# A nanobody on the helical face of a TIGR00153 family protein

The surface our nanobody covers is largely helical, with hydrophobic side chains set among charged and polar ones. It belongs to a TIGR00153 family protein from Bacillota.

Target sequence: MARVKDSYYFETFVECADYSLQAAKLLKEIMTDYDSTMIGENTKKIHFIEHQGDQVKHNLTKVLARAFITPFDREDIAELSQKIDTMTDSIESVGMRLYTNNIKKIRPDALPVISLLINAVEDVKTLLKEMPNFKRNTAFKDLIIRVNSVEEEADKLFIENMHRLSVEESDPMNVLMWRDIYNALERSVDACEYVADTVEMVVLKNS

Starting nanobody: DVQLVESGGGLVQPGGSLRLSCAASESIFSNSIMAWYRQGPGEQRELVAVISVEGTTSYADSVKGRFTISRDNAKNMVYLLMSNLRPEDTAVYYCNRLTSRPWGQGTQVTVSS

Backbone model:
């Protein structure tokens, strides 16, 4: 096999995060113009995107197993690729839970959380793009701060949404179903923060 | 009002190429993830290629490496460049927003020796 340039690993991280971004934007479209009769079909479309990311990660794993020289610790490369994959899986899980809970109508307060998720994934993608150039990019720390700030805002919305659900919703089954959706959304934003944390640790180890 | 018009299909020999075009109204195209689907004889419609607003592409395994989706946001156009065509690519091809139900007429692609 021809040697693999260091740029391959960084470009692959960005490509995987871009599939996460596609999945998040598709999820927002599905939830904004929600048709409960189409949710089964629409979750297959989210899975189509996730599958592309999974194939790219699988190829990176194969390359990594045979690589003699890597741009940083091979364990950190594997961990970062896994964290990005988890970000995409978490986003897909929101769509899947809309289906498995048979959600008929989207609660409007979920839409701001989806918008925050998209912002978080965009910031993570930008962070991964800048990873090879962290010494030259004075905004690198600002990107990490932005991801953390989005997570903090999402935490606030999560608390507010859970409280509002308990106050407004009289059907216990709807409360259970929507707690599941809100938790899935929260985990998706958390996954973005975990990727940013991993990037920050890798950068510190290699400074 | 015509909102989606697919064109560029035709009869082609195996190994040949075609370029499909999709003219979409701004109300459909603007800020939308666009996709190409196909439906072969007696088959269900399947997703073939996706392109995000930012230009990130995704492909079904069966066409990866042979098909290229692209978009021209200034003209509200989506394209599918198909190369190294095979008989199993024979289908009516449709474009749409990824989440939309209303379908255009589609454009027939026939790959036959």
């Amino acid at each position: 096999m021809a040697r693999v340039k260091d740029s391959y690993y960084f470009e692959t991280f960005v490509e995987c995060a871009d599939y996460s971004l596609q999945a998040a934007k598709l999820l927002k479209e599905i939830m904004t113009d929600y048709d409960s009769t189409m949710i089964g079909e629409n979750t297959k479309k989210i899975h189509f995107i996730e599958h592309q990311g999974d194939q790219v990660k699988h190829n990176l794993t194969k390359v990594l197993a045979r690589a003699f020289i890597t741009p940083f610790d091979r364990e950190d490369i594997a961990e970062l690729s896994q964290k990005i994959d988890t970000m995409t899986d978490s986003i897909e899980s929101v769509g899947m839970r809309l289906y498995t809970n048979n959600i008929k109508k989207i609660r409007p307060d979920a839409l701001p959380v989806i918008s925050l998720l998209i912002n978080a994934v965009e910031d993570v993608k930008t962070l991964l793009k800048e990873m090879p150039n962290f010494k030259r990019n004075t905004a690198f720390k600002d990107l990490i701060i932005r991801v953390n700030s989005v997570e903090e805002e999402a935490d606030k919305l999560f608390i507010e949404n859970m409280h509002r659900l308990s106050v407004e919703e009289s059907d216990p089954m709807n409360v259970l179903m929507w707690r599941d959706i809100y938790n899935a959304l929260e985990r998706s934003v958390d996954a973005c923060e975990y990727v940013a944390d991993t990037v920050e640790m890798v950068v510190l180890k290699n400074s | 009002d015509v909102q989606l018009v697919e064109s560029g299909g035709g009869l082609v020999q195996p190994g040949g190429s075609l370029r499909l075009s999709c003219a979409a109204s701004e109300s459909i195209f603007s800020n939308s993830i666009m996709a190409w689907y196909r439906q072969g004889p007696g088959e269900q419609r399947e997703l073939v290629a996706v392109i995000s607003v930012e230009g990130t592409t995704s492909y079904a395994d069966s066409v990866k490496g042979r098909f290229t989706i692209s978009r021209d946001n200034a003209k509200n156009m989506v394209y599918l460049l198909m190369s190294n065509l095979r008989p199993e690519d024979t289908a009516v091809y449709y474009c749409n927003r990824l989440t939309s139900r209303p379908w255009g007429q589609g454009t027939q692609v026939t790959v036959s020796s």

Every structure and outcome here is a model prediction, and experiments might disagree. Numbering runs sequentially along each chain, without an antibody scheme. Each step changes the template, our best design so far, and is compared with it.

## CDR3 and its neighboring loops

After Thr99Gly/Arg101Asn, predicted affinity is much lower. The template's Thr99 grazes the target, while its Arg101 forms a salt bridge with target Asp35, hydrogen-bonds to Thr37 and rests against Met38. The variant cannot be placed reliably. Lost charge or a looser loop could be responsible.

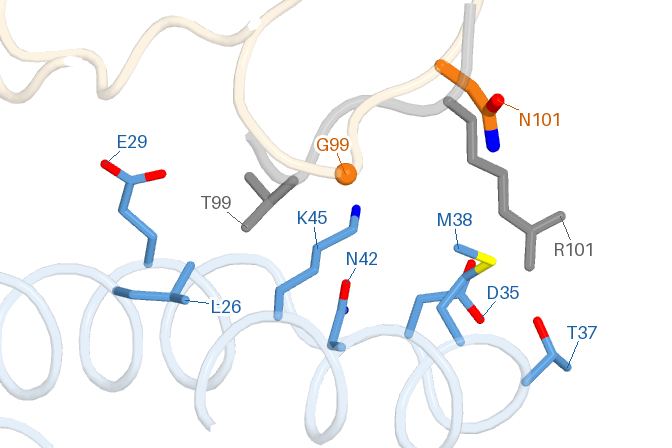
Thr99Gly/Arg101Asn laid onto the template's pose near target Glu29, Asp35, Thr37 and Met38, with old side chains gray, new ones orange and target residues blue. Here and below, any dashes link polar atoms that lie close in one sampled model; only those that persist from model to model count as bonds in the text.

Following Ser32Ile, the nanobody is predicted to bind about as strongly as before. Serine only brushes target Glu29, and isoleucine finds no lasting partner. We keep the template.

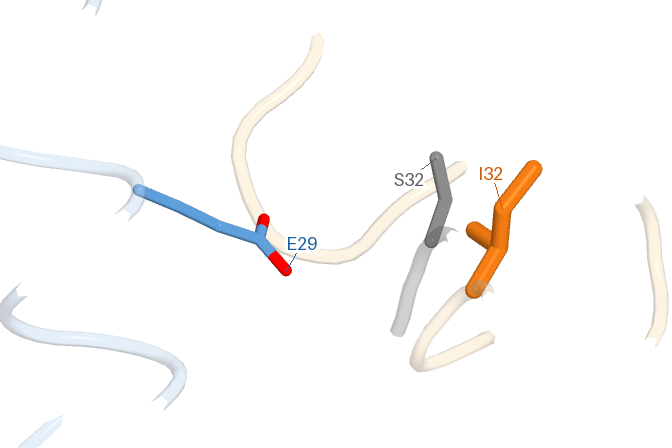
Ser32Ile beside target Glu29.

Introducing Ser58Phe/Arg101Asn sharply decreases predicted affinity. Binder Ser58 hydrogen-bonds to target Gln22 and sits against Phe48 and Gln52. A ring may crowd that spot, but Arg101 is gone too, and with the variant's position uncertain we cannot divide the blame.

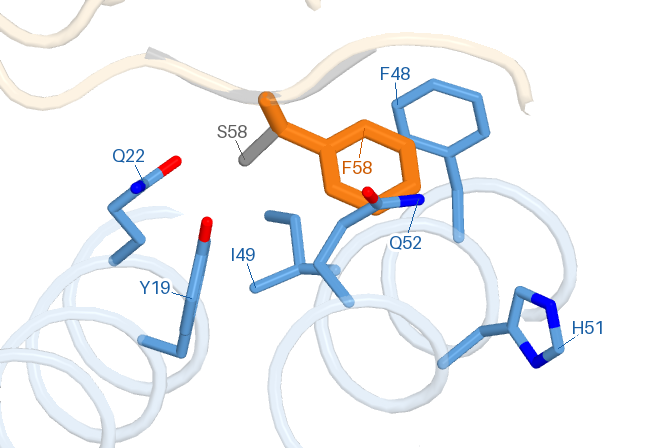
Ser58Phe laid onto the template's pose among target Gln22, Phe48 and Gln52.

The predicted verdict on Thr99Ser is much worse binding, with no dependable placement. Threonine only skims target Leu26, Glu29, Ile30 and Lys45, so contacts hardly explain this. Perhaps its branched side chain steadies CDR3, as neither serine nor glycine would.

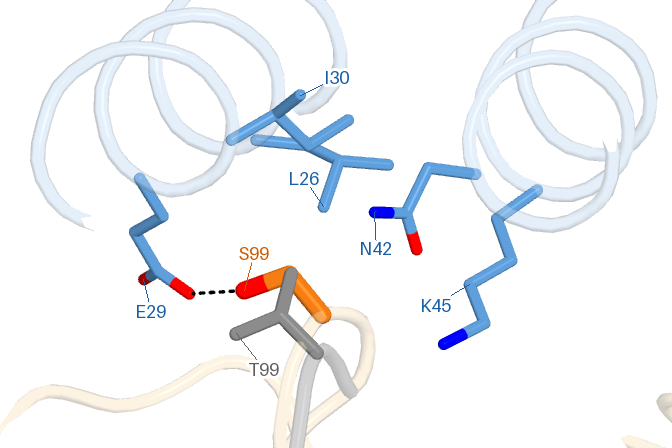
Thr99Ser near target Leu26, Glu29, Ile30 and Lys45.

## CDR2 and the target's polar side chains

After Glu54Trp, modelled affinity is far lower, and the binding position is unresolved. Binder Glu54 forms a salt bridge with target Lys25, which a bulky, neutral tryptophan cannot reproduce.

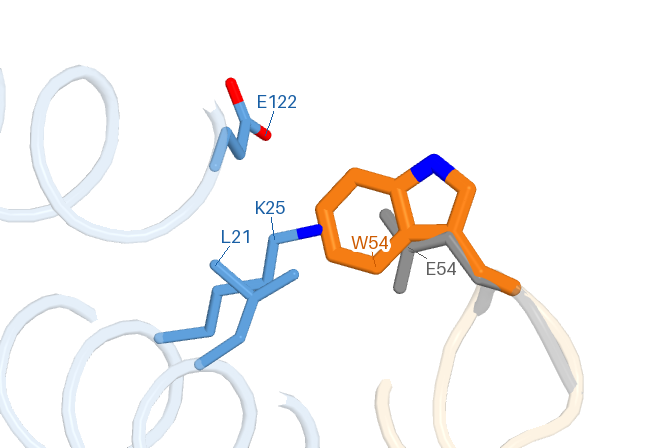
Glu54Trp laid onto the template's pose near target Leu21, Lys25 and Glu122.

Following Ser58Asn, the nanobody is expected to bind much more weakly, again without a trustworthy placement. Asparagine can hydrogen-bond, but it is larger than serine. Like phenylalanine, it may not fit between target Gln22, Phe48 and Gln52.

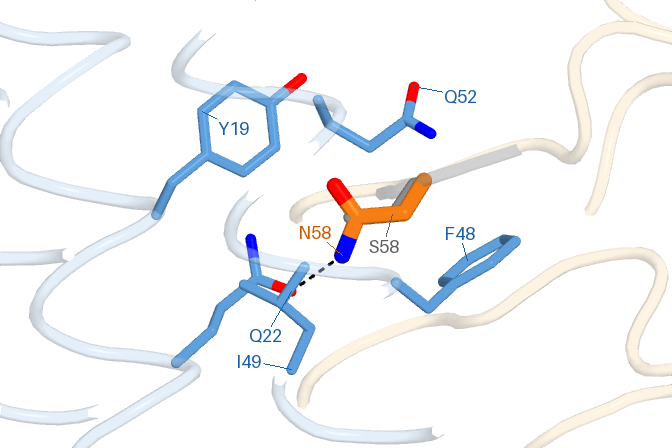
Ser58Asn among target Gln22, Phe48 and Gln52.

## Around target Leu26 and Gln22

Introducing Leu98Val greatly increases predicted affinity. Like leucine, valine lies against target Leu26 and Lys45 and makes a backbone hydrogen bond to Lys45. Elsewhere, binder Arg101 gains a salt bridge with target Glu41, while binder Thr56 loses its hydrogen bond to Asp18. The shorter, branched side chain may let CDR3 settle better. This becomes the template.

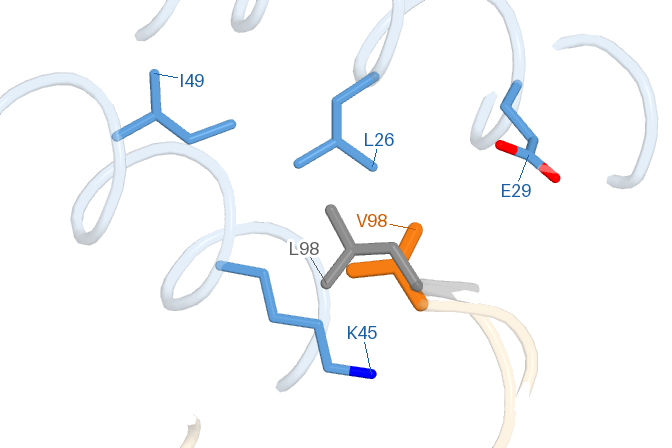
Leu98Val beside target Leu26 and Lys45.

For Glu54Asp/Thr56Ile, the computed verdict is improved binding. Aspartate preserves the salt bridge with target Lys25. Where threonine leaned on target Gln22, isoleucine reaches Asp18, Leu21 and Gln22 and adds a backbone hydrogen bond to Gln22. Broader nonpolar contact plausibly helps, though neither change is tested alone. Both go forward.

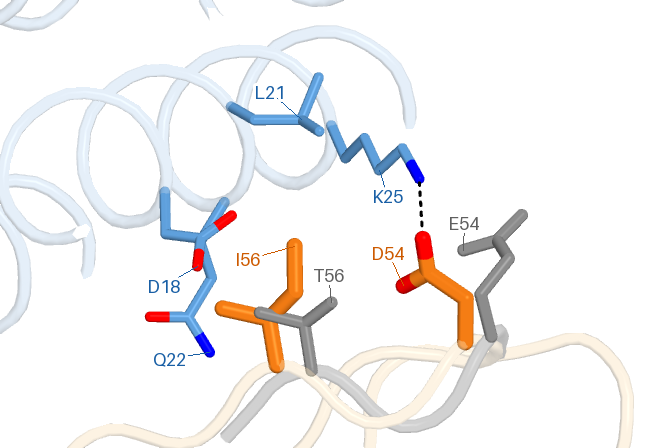
Glu54Asp/Thr56Ile facing target Asp18, Leu21, Gln22 and Lys25.

After Ile33Phe/Met34Leu, predicted affinity is higher. Binder Ile33 touches target Lys25, Leu26 and Glu29. Phenylalanine covers Gln22, Lys25, Leu26 and Ile49, keeping the backbone hydrogen bond to Glu29. Binder Ser52 gains a hydrogen bond to Gln22 as Ile56 and Ser58 lose theirs.

The ring seems suited to this hydrophobic patch. Neither residue at binder position 34 steadily touches the target, but an internal effect remains possible. Both changes join the template.

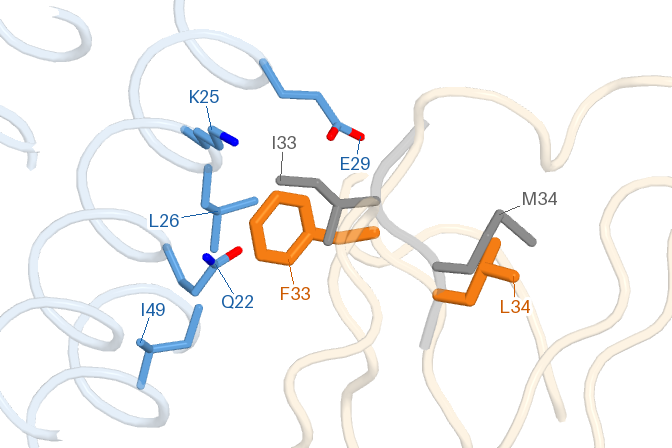
Ile33Phe/Met34Leu with target Gln22, Lys25, Leu26, Glu29 and Ile49.

## The ends of CDR2 and CDR3

Following Tyr59Trp/Arg97Asp, the nanobody is predicted to bind far more weakly. Tryptophan rests on target Gln52 but loses tyrosine's backbone hydrogen bond to it. Arg97 only grazes target Asp33, whereas aspartate makes a backbone hydrogen bond to Lys45. Binder Val98 also leaves target Leu26 for Glu29, suggesting that either change, or both, disturbs the fit.

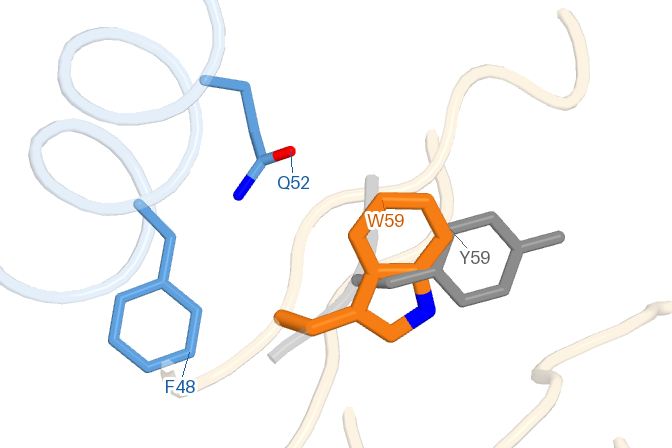
Tyr59Trp beside target Phe48 and Gln52.

## The patch beneath CDR1

Introducing Phe33Asn/Tyr59Thr greatly decreases predicted affinity. Threonine keeps the backbone bond to target Gln52, but asparagine gives up the ring's contacts and merely brushes Gln22. Binder Asp54 trades target Lys25 for Lys125 and approaches the like-charged Asp18, while binder Tyr37 loses its hydrogen bond to Lys45. Losing the ring may let the nanobody slide, though this pair cannot establish that.

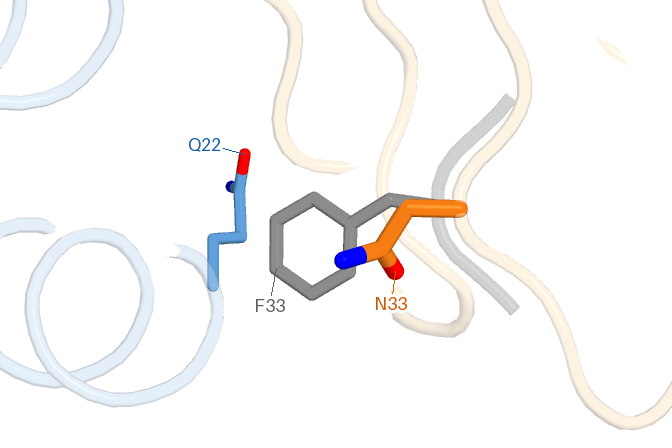
Phe33Asn near target Gln22, with the old binder laid onto the new pose.

With Phe33Tyr/Ser100Glu, binding is predicted to worsen greatly. Tyrosine hydrogen-bonds to the backbone of target Gln22 and Leu26 but loses phenylalanine's contact with Ile49. Glutamate, like serine, only skims target Met38 and Lys45. Either the hydroxyl or the new charge could be costly.

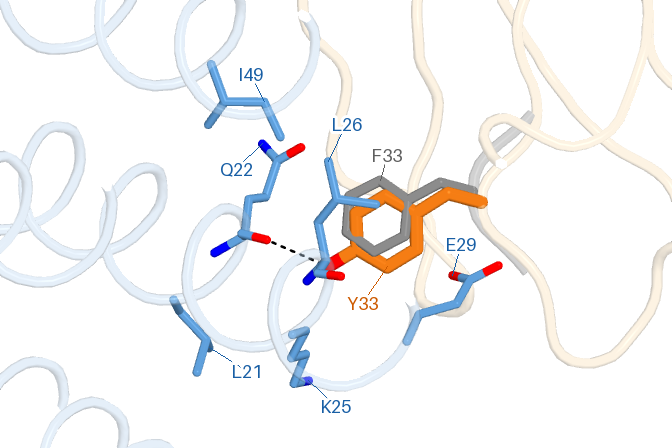
Phe33Tyr among target Gln22, Lys25, Leu26 and Ile49.

## CDR3 and CDR1 across the helices

After Arg97Ile/Ser100Thr, computed affinity is much lower. Both positions touch the target only faintly, before and after. Elsewhere, binder Ser32 gains a hydrogen bond to target Glu29, but Phe33 loses target Ile49, Lys64 loses Gln55, and Arg101 loses Glu41. The effect looks indirect, perhaps through loop shape.

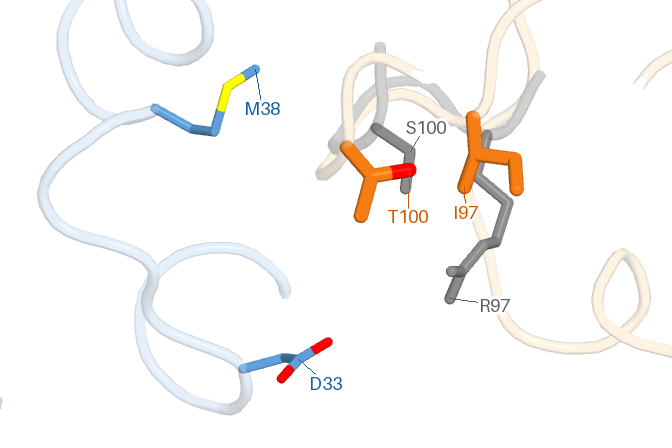
Arg97Ile/Ser100Thr near target Asp33 and Met38.

Following Phe33Tyr alone, the nanobody is expected to bind much more weakly. Tyrosine keeps the ring's contacts and adds hydrogen bonds to target Gln22, so the contacts do not explain the drop. Burying a hydroxyl may cost more than those bonds repay. This change could also account for the loss seen alongside Ser100Glu.

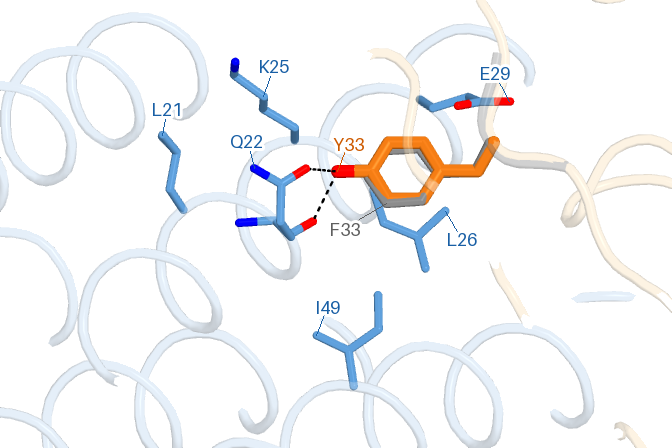
Phe33Tyr with target Gln22, Lys25, Leu26, Glu29 and Ile49.

## CDR2 beside target Tyr19

Introducing Thr57Ser leaves predicted affinity essentially unchanged. Both side chains only graze target Tyr19, so the methyl group seems to matter little. The template stays.

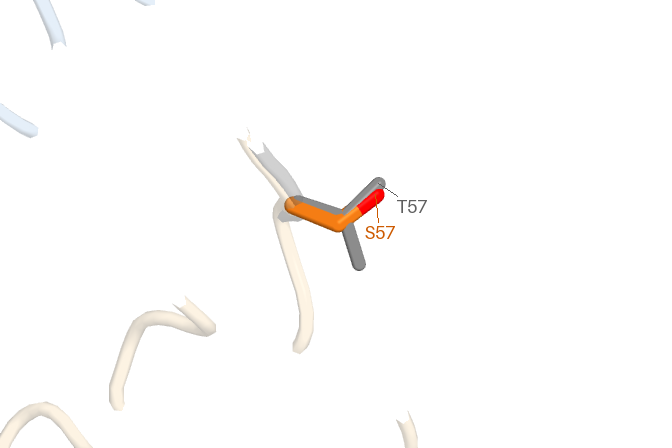
Thr57Ser, with no target residue close enough to draw.

The modelled verdict on Ile56His/Arg97Thr is much worse binding. The template's Ile56 lies against target Asp18, Tyr19 and Gln22. Histidine gains a hydrogen bond to Asp18 but gives up Tyr19, and Thr97 just brushes target Lys45. Binder Phe33 again loses Ile49, and Lys64 loses Gln55. That echo of Arg97Ile/Ser100Thr suggests the arginine matters indirectly, although it is never changed alone.

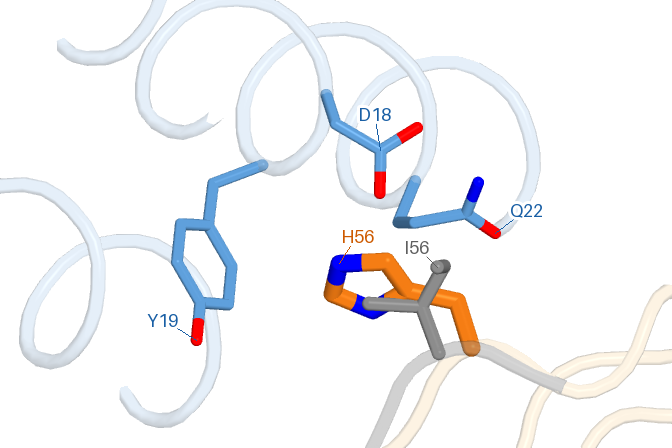
Ile56His facing target Asp18, Tyr19 and Gln22.

## What this target wants

The best design carries Ile33Phe/Met34Leu/Glu54Asp/Thr56Ile/Leu98Val. Its interface is confidently modelled, and its predicted binding is far better than the starting nanobody's.

Final nanobody: DVQLVESGGGLVQPGGSLRLSCAASESIFSNSFLAWYRQGPGEQRELVAVISVDGITSYADSVKGRFTISRDNAKNMVYLLMSNLRPEDTAVYYCNRVTSRPWGQGTQVTVSS

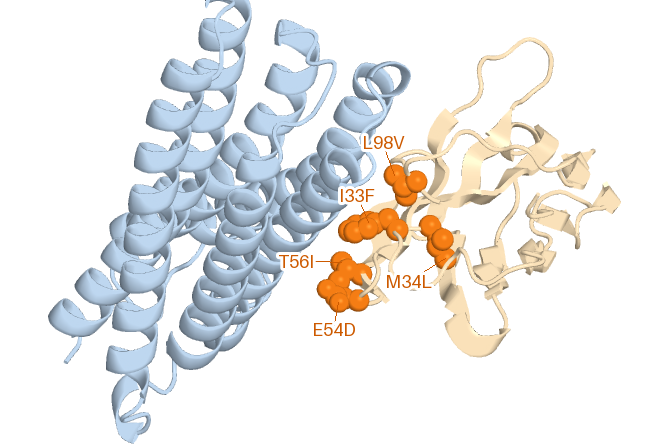
The whole final complex, with the target pale blue, the binder pale orange and side chains that differ from the start as orange spheres.

The predictions favor nonpolar side chains of particular shapes: binder Phe33 over target Leu26 and Ile49, Val98 against Leu26 and Lys45, and probably Ile56 beside Tyr19 and Gln22. They also favor an acid at binder position 54 for target Lys25, a small serine at 58 and threonine at 99.

Binder Arg101, paired with target Glu41, and Arg97 look worth keeping, though that evidence comes from combined changes. Binder Leu47, Val50 and Ala60 cover target Phe48, and Tyr37 and Asp61 supply hydrogen bonds, but all remain untested. Binder positions 32 and 57 tolerate the changes tried.

The predictions argue against polar groups at binder position 33, bulk at 58, tryptophan at 54 and trimming Thr99. On this surface, an added hydrogen bond is no guarantee of better predicted binding.